Mutating a minibinder against an actinomycete ammonia monooxygenase

Target, ammonia monooxygenase from Actinomycetes (possibly a single domain of it): MTHLLCRACGARLTGELRPVTDADRAAAPPVRPEEPAPSVPVGTFAVDPEPFGAPYVPGPGGHRVPGGPAGCVVLHPAESLAVRRHHDGYRLAGCCARDGMQGPNLLCDACGAEVGTLRDDCWVAESGVWLDPQAVATSPTLP

Starting design, a 64-residue minibinder: GEKAEKFIKSFKKIPGPSISEEFIKAVLEALEKGDLKPPKPPKNMSPKDKEEILIMMKDYLENQ

Predicted starting complex, target first:
Amino acid sequence: MTHLLCRACGARLTGELRPVTDADRAAAPPVRPEEPAPSVPVGTFAVDPEPFGAPYVPGPGGHRVPGGPAGCVVLHPAESLAVRRHHDGYRLAGCCARDGMQGPNLLCDACGAEVGTLRDDCWVAESGVWLDPQAVATSPTLP
Amino acid sequence: GEKAEKFIKSFKKIPGPSISEEFIKAVLEALEKGDLKPPKPPKNMSPKDKEEILIMMKDYLENQ
Repeated sequence: MTHLLCRACGARLTGELRPVTDADRAAAPPVRPEEPAPSVPVGTFAVDPEPFGAPYVPGPGGHRVPGGPAGCVVLHPAESLAVRRHHDGYRLAGCCARDGMQGPNLLCDACGAEVGTLRDDCWVAESGVWLDPQAVATSPTLP
Repeated sequence: GEKAEKFIKSFKKIPGPSISEEFIKAVLEALEKGDLKPPKPPKNMSPKDKEEILIMMKDYLENQ
């Protein structure tokens, strides 16, 4: 089992989590067509190896791609977390919820450090919380 | 203008269910107003296509 800590202050951000499995993903309940499916089920996590979030940089084919940190820990958008929404409302923009395109929108509830990004808008491919590996630490350390 | 025509062309390249000209224009109208709350995506659009369009919309807003 694994939990995540704020690197700035050491506060525990999550309950106990386990790595997501293919069986967990296959057993996920269907979502309504207009809702993004969660990237992982509640109580599980994945590590996203790809760059995430802002800044958006030029990519192949002349479109932009995420240029932020690689290795974010991805959680269910409804995971119980010791975080609060960012005070800059611009970070919370979206069509029906937060699209997460304008930088971190979650702060450590204890100290206010930026720790990650909630993406739960109807335009996103998958909903979730992306926790920045430079802002959070896993306990115990992942292999 | 040129920027809007580029956006429309890029949007039309996305495969999947028919996306109406009216929907594309509604999205473009919201973006031209600087609205951070565009119309909802069409039903049955693939997750990949939704994300691609989301990036295009944000890029359009940044270049106003």

The site on the target consisted mostly of loops, bearing Cys95, Asp99, Met101, Gln102 and the stretch from Cys122 to Ala125, including Trp123. Strands added Tyr56, Arg64 and Arg119, and a helix added Tyr90. The binder met this surface mainly with a proline-rich loop and its third helix. All structures and outcomes here were computed from models of the interface, and none was measured. Each round mutated the current lead, the best design up to then, and was compared with it.

Round 1. Leu54 to Glu with Lys58 to Asn was predicted to weaken binding sharply. In the binder's third helix, Leu54 had rested against target Asp99, Met101, Trp123 and Val124, while Lys58 formed a salt bridge with Asp99. The variant had no reliable pose, plausibly because it put an acid in a largely nonpolar spot near Asp99 and removed that residue's positive partner.

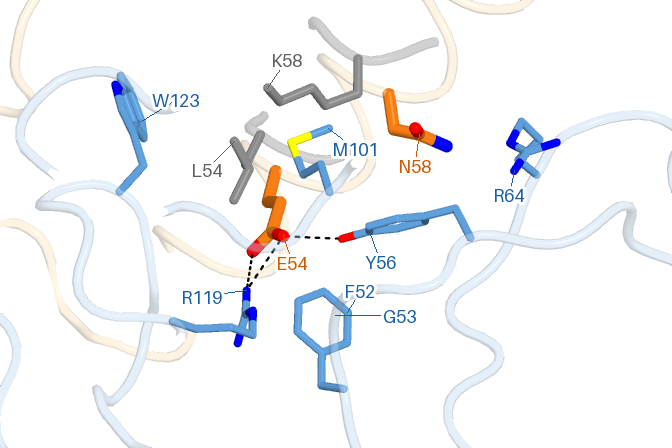
Leu54 to Glu and Lys58 to Asn near target Met101, Arg119 and Trp123, with old side chains gray, new ones orange and target residues blue. The close-ups each come from a single predicted structure, whose polar contacts are dashed; the text goes by what most predictions agree on, which may be fewer bonds.

Round 2. Pro38 to Leu and Ile55 to Val came out behind in the prediction. The loop proline had sat against target Cys95, which leucine only grazed. On the third helix, valine met target Pro66 and Met101 where isoleucine had met Arg64. Losing the proline's close fit may have outweighed the new contacts.

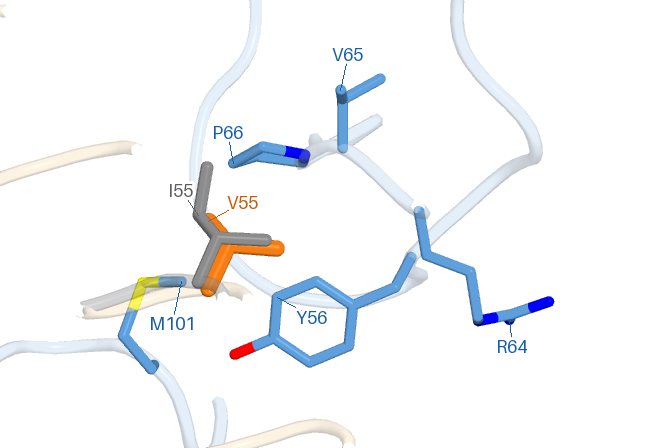
Ile55 to Val with target Tyr56, Arg64, Pro66 and Met101.

Round 3. With Lys40 to Tyr and Pro41 to Ser, the design fell far behind in the prediction. In the binder's loop, Lys40 had touched target Cys95, and Pro41 had lain against Cys122 and Trp123. No dependable pose emerged, perhaps because serine offers neither the rigidity nor the nonpolar face of proline.

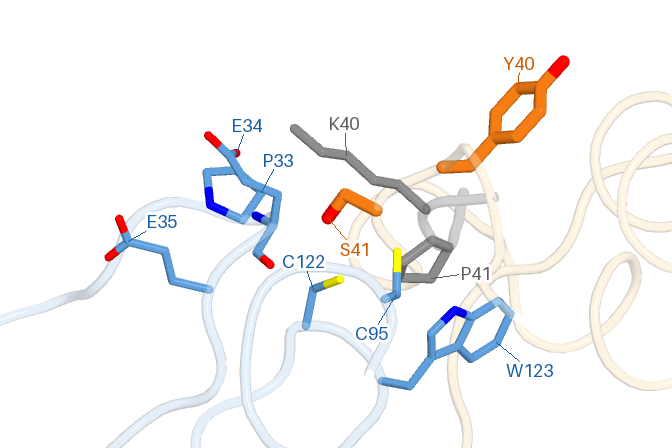
Lys40 to Tyr and Pro41 to Ser, overlaid on the earlier pose, near target Cys95, Cys122 and Trp123.

Round 4. Asn44 to Pro plus Met56 to Leu greatly weakened predicted binding. Neither the loop asparagine nor the third-helix methionine had held a steady target contact, so contacts did not explain why the variant could not be placed confidently. Proline may have distorted the approach to the helix.

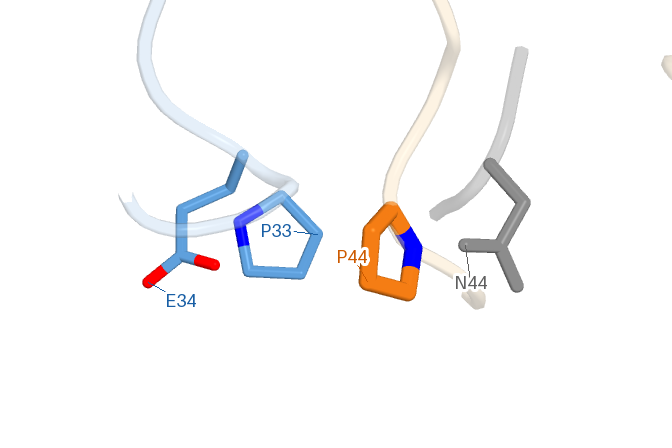
Asn44 to Pro, overlaid on the earlier pose, near target Pro33 and Glu34.

Round 5. Glu51 to Gln and Met57 to Lys also came out far behind in the prediction. On the third helix, Glu51 had formed a salt bridge with target Arg119 and a hydrogen bond to the Ala125 backbone, and Met57 had leaned on Trp123. Neutralizing the acid and putting a charge beside the tryptophan could each account for the lack of a credible pose.

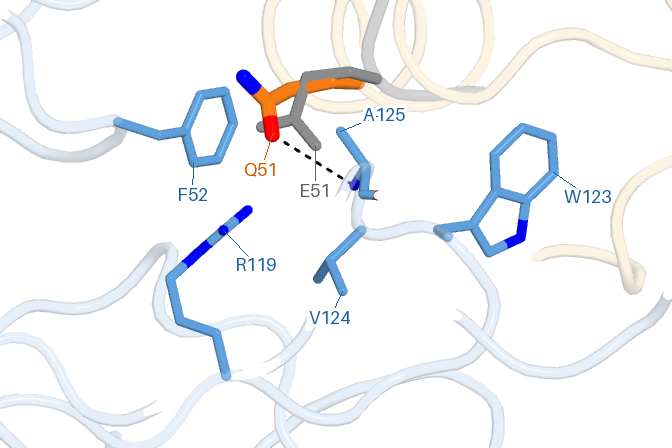
Glu51 to Gln beside target Arg119, Trp123 and Ala125.

Round 6. Pro41 to Lys with Pro47 to Ser was predicted to weaken binding severely. The variant, whose pose was uncertain, gave up the binder's proline rings against target Cys122 and Trp123 (Pro41) and Ala125 (Pro47). More flexible, polar replacements probably loosened both the loop and the start of the third helix.

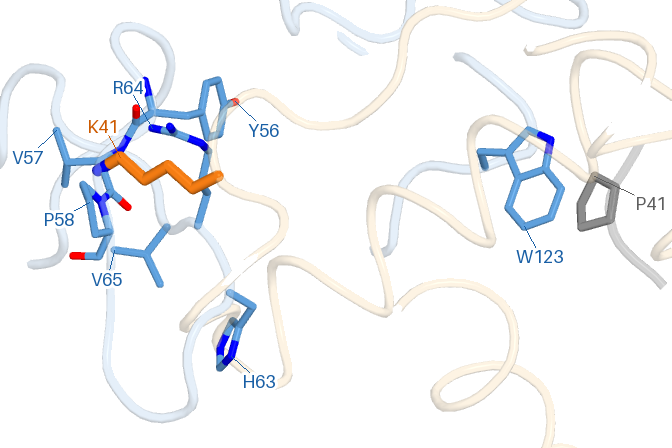
Pro41 to Lys, overlaid on the earlier pose, with target Tyr56, Arg64 and Trp123.

Round 7. Lys58 to His and Asp59 to Trp lost ground in the prediction. Histidine lay against target Tyr56 and Met101, and tryptophan against Arg64, but the salt bridges from the third helix to Asp99 and Arg64 were gone. Ring packing apparently could not replace charge pairing.

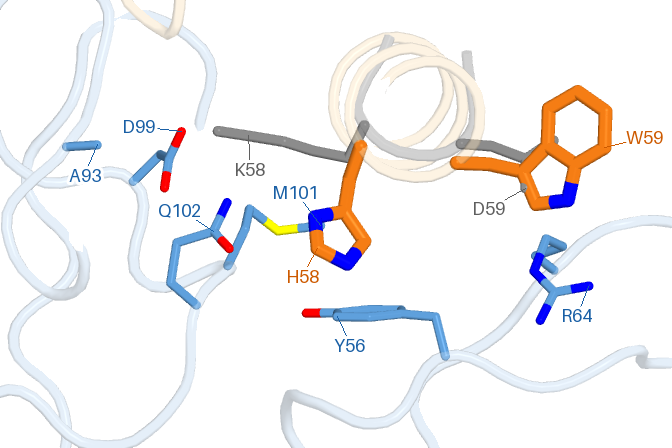
Lys58 to His and Asp59 to Trp among target Tyr56, Arg64, Asp99 and Met101.

Round 8. Lys50 to Glu with Leu54 to Val left predicted binding much weaker. Binder Lys50 had hydrogen-bonded to the backbone of target Cys122 and lain along Trp123. Glutamate cannot donate that bond, and valine is shorter than leucine and less suited to a helix. Either could explain why no convincing pose was found.

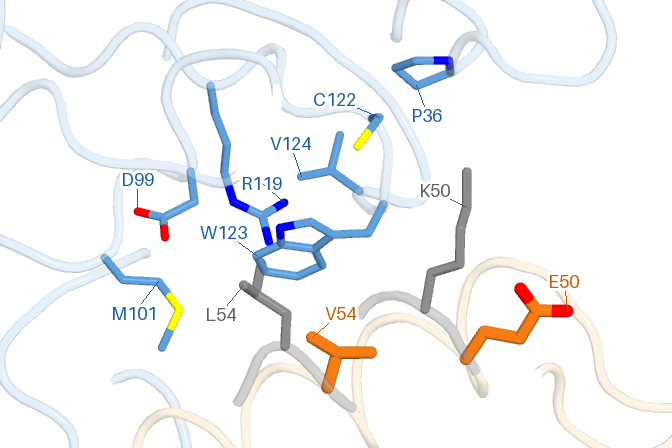
Leu54 to Val and Lys50 to Glu near target Met101, Cys122 and Trp123.

Round 9. Phe11 to Met and Pro15 to Ala were predicted to strengthen binding, and the variant became the current lead. Neither first-helix position touched the target steadily, before or after. Elsewhere, binder Met45 settled against target Trp123, while Lys50 lost its bond to Cys122 and Leu54 lost contact with target Val124. The benefit was presumably indirect, perhaps through a better-formed first helix.

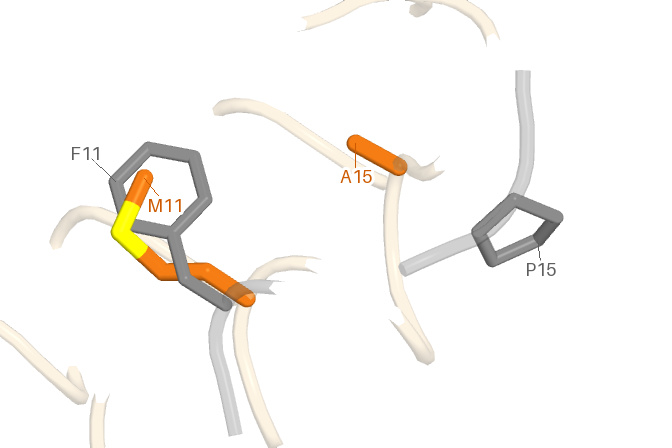
Phe11 to Met and Pro15 to Ala, with no target residue near enough to draw.

Round 10. Lys40 to Arg and Glu51 to Ile came out behind in the prediction. Arginine kept the loop's contact with target Cys95, and binder Pro38 gained one with Trp123. Isoleucine still touched target Ala125 but could neither bond to its backbone nor pair with Arg119, the likelier source of the loss.

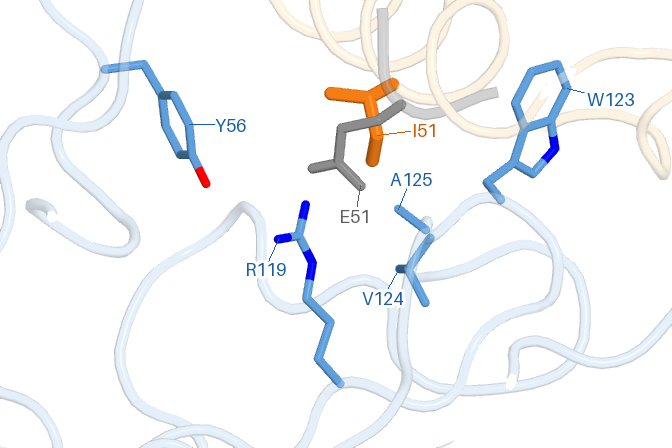
Glu51 to Ile beside target Arg119, Trp123 and Ala125.

Round 11. Glu21 to Asp with Val27 to Ile left predicted binding essentially unchanged. In the second helix, position 21 stayed clear of the target, while the longer isoleucine reached target Trp123. That extra contact brought no evident benefit, and the mutations were not kept.

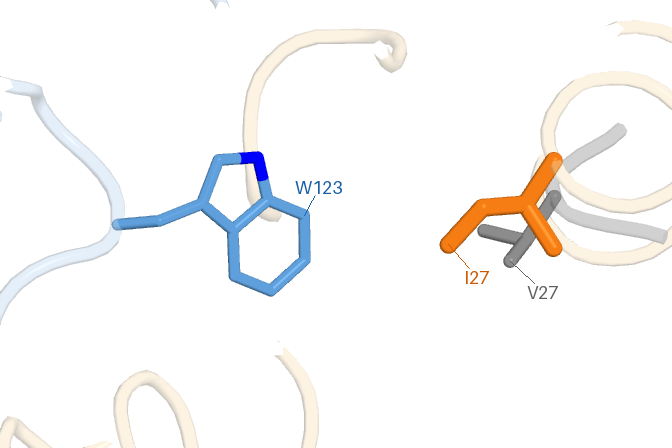
Val27 to Ile next to target Trp123.

Round 12. Leu54 to Ser and Lys58 to His were predicted to weaken binding. Serine only brushed target Met101 and Trp123. Histidine made hydrogen bonds to target Asp99 and Gln102 in place of the salt bridge, and binder Lys50 regained its bond to Cys122. These polar gains seemingly fell short of replacing the leucine's bulk and the lysine's charge.

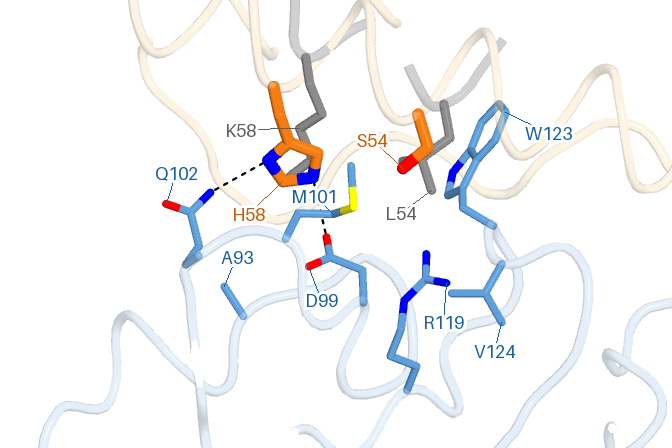
Lys58 to His and Leu54 to Ser among target Asp99, Met101, Gln102 and Trp123.

Round 13. Pro39 to Val with Leu54 to Ile trailed the current lead in the prediction. Valine kept the loop's backbone hydrogen bond to target Trp123, and isoleucine touched Met101 and Trp123 but not Asp99. Although binder Lys50 again bonded to Cys122, the loop lost Leu36's contacts with target Tyr90 and Ala93, and Pro38's with Cys95. This suggested that Pro39 helped position its neighbors.

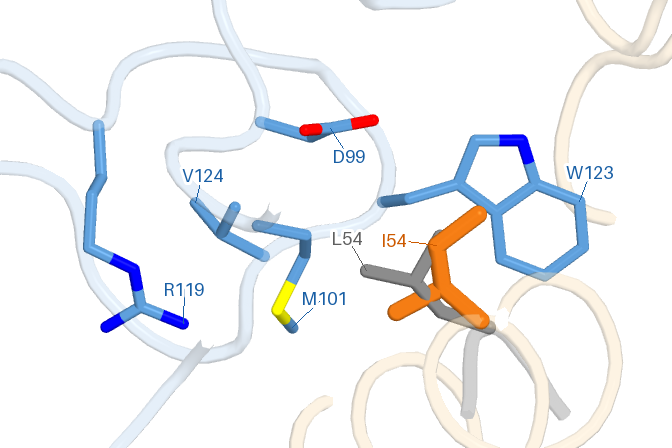
Leu54 to Ile with target Asp99, Met101 and Trp123.

Round 14. Glu51 to Tyr and Asp59 to Arg lowered predicted binding. Tyrosine kept only the packing against target Ala125, without the glutamate's polar bonds. Binder Asp59 had merely grazed target Arg64 in this lead, but arginine brought a like charge close to it, probably a repulsive one. Binder Ile55 also lost a contact with target Met101.

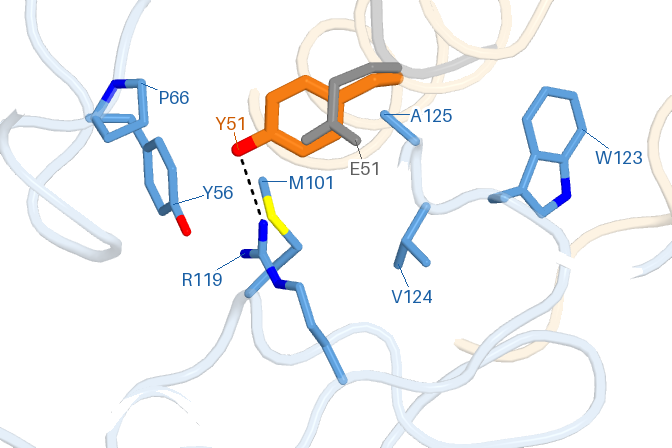
Glu51 to Tyr near target Arg119, Trp123 and Ala125.

Round 15. Glu51 to Arg with Ile53 to Ala finished behind in the prediction. Arginine hardly reached target Trp123 and Ala125 and could not pair with Arg119, a likely cost, whereas alanine still touched Trp123. Binder Lys50 recovered its bond to Cys122, but Ile55 came away from target Tyr56 and Met101.

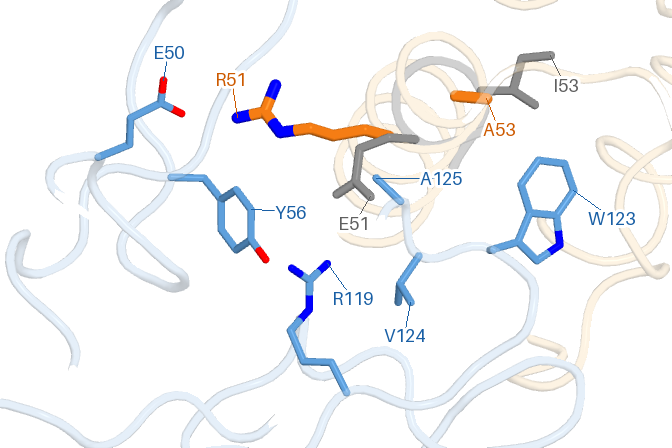
Glu51 to Arg and Ile53 to Ala near target Arg119, Trp123 and Ala125.

Round 16. Lys50 to Glu and Lys58 to Arg were predicted to weaken binding drastically. The lysines had lain against target Trp123 and paired with Asp99, respectively, and the variant had no trustworthy pose. Since arginine preserved the charge, suspicion fell on Glu50, shared with round 8, though it was never tested alone.

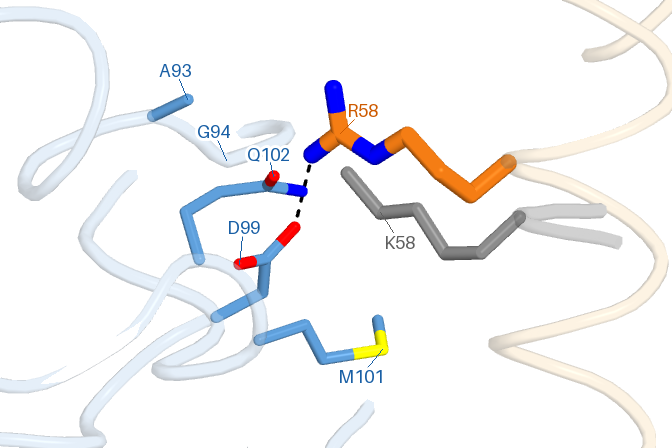
Lys58 to Arg beside target Asp99, Met101 and Gln102.

Round 17. Lys25 to Gln with Asp35 to Ser came out ahead in the prediction and became the current lead. Neither position, in the second helix and the loop respectively, made steady target contact before or after. Binder Lys37, however, gained a hydrogen bond to the backbone of target Cys95, so the loop may have seated better.

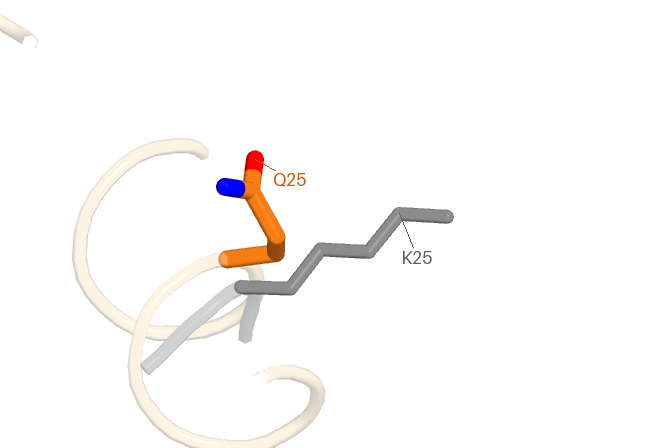
Lys25 to Gln, with no target residue within drawing range.

Round 18. Pro47 to Leu and Asp59 to Leu weakened predicted binding. The leucines preserved packing against target Ala125 and Arg64, respectively, but Asp59's salt bridge with Arg64, present in this lead, disappeared. The missing charge was a plausible cause, as was losing proline at the start of the third helix.

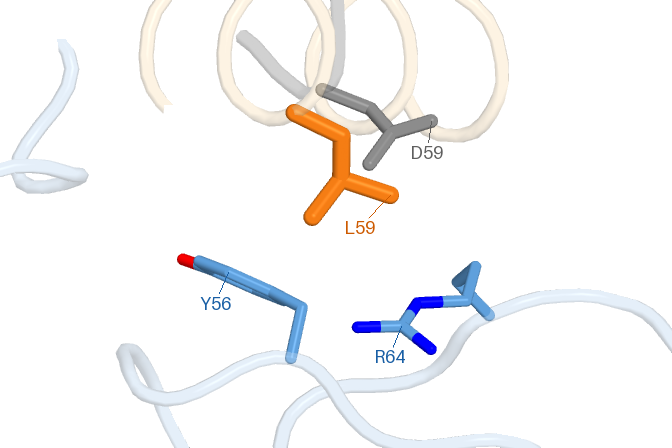
Asp59 to Leu with target Tyr56 and Arg64.

Round 19. Leu54 to Phe with Lys58 to Leu fell well behind in the prediction, by a large margin. Phenylalanine touched the same target residues as Leu54. Leu58 lay against target Tyr56 and Met101 but forfeited the salt bridge to Asp99 and a hydrogen bond to Gln102, and binder Lys37 lost its bond to Cys95. The polar losses probably mattered, and the larger ring may also have fitted poorly.

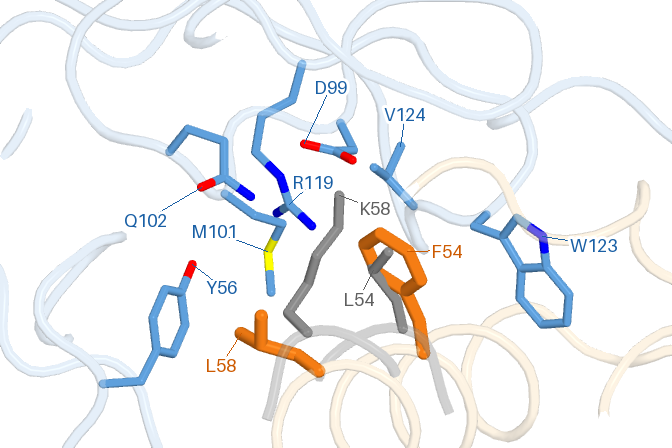
Leu54 to Phe and Lys58 to Leu among target Asp99, Met101, Gln102 and Trp123.

The best design was that of round 17, which carried Phe11 to Met, Pro15 to Ala, Lys25 to Gln and Asp35 to Ser. It had a confidently modelled interface and came out far ahead of the start in the prediction.

Final design: GEKAEKFIKSMKKIAGPSISEEFIQAVLEALEKGSLKPPKPPKNMSPKDKEEILIMMKDYLENQ

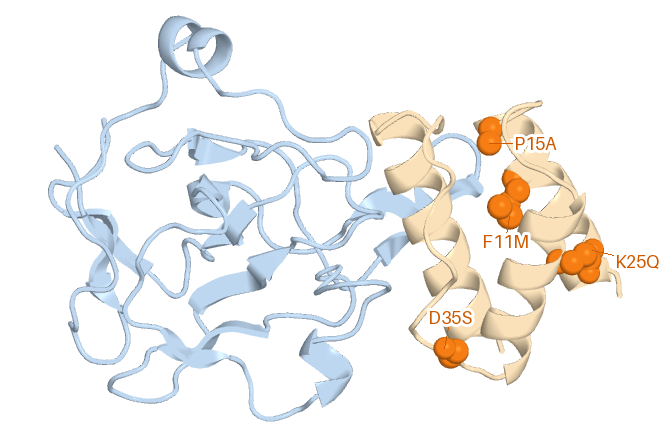
The final complex, with the target pale blue, the binder pale orange and side chains that differ from the start as orange spheres.

Mutations always came in pairs, so preferences at single positions remained inferences. The predictions favored surrounding target Trp123 with nonpolar surface from binder Phe23, Pro38, Pro41, Met45, Ile53, Leu54 and Met57, along with the stem of Lys50. Leucine appeared best at position 54, where every variant with a smaller, larger, differently branched or acidic side chain fell behind. The predictions also favored a proline-rich loop, with binder Pro39 bonded through its backbone to target Trp123, Lys37 bonded to the Cys95 backbone, and Leu36 against Tyr90 and Ala93.

Around that core, the predictions favored complementary charges: binder Glu51 for target Arg119, Lys58 for Asp99, and Asp59 for Arg64. They disfavored neutralizing or reversing those charges, placing an acid at binder position 50, and replacing the interface prolines. The predicted gains came from keeping all of these side chains and mutating positions with no steady target contact, although round 4 showed that such mutations could also be costly.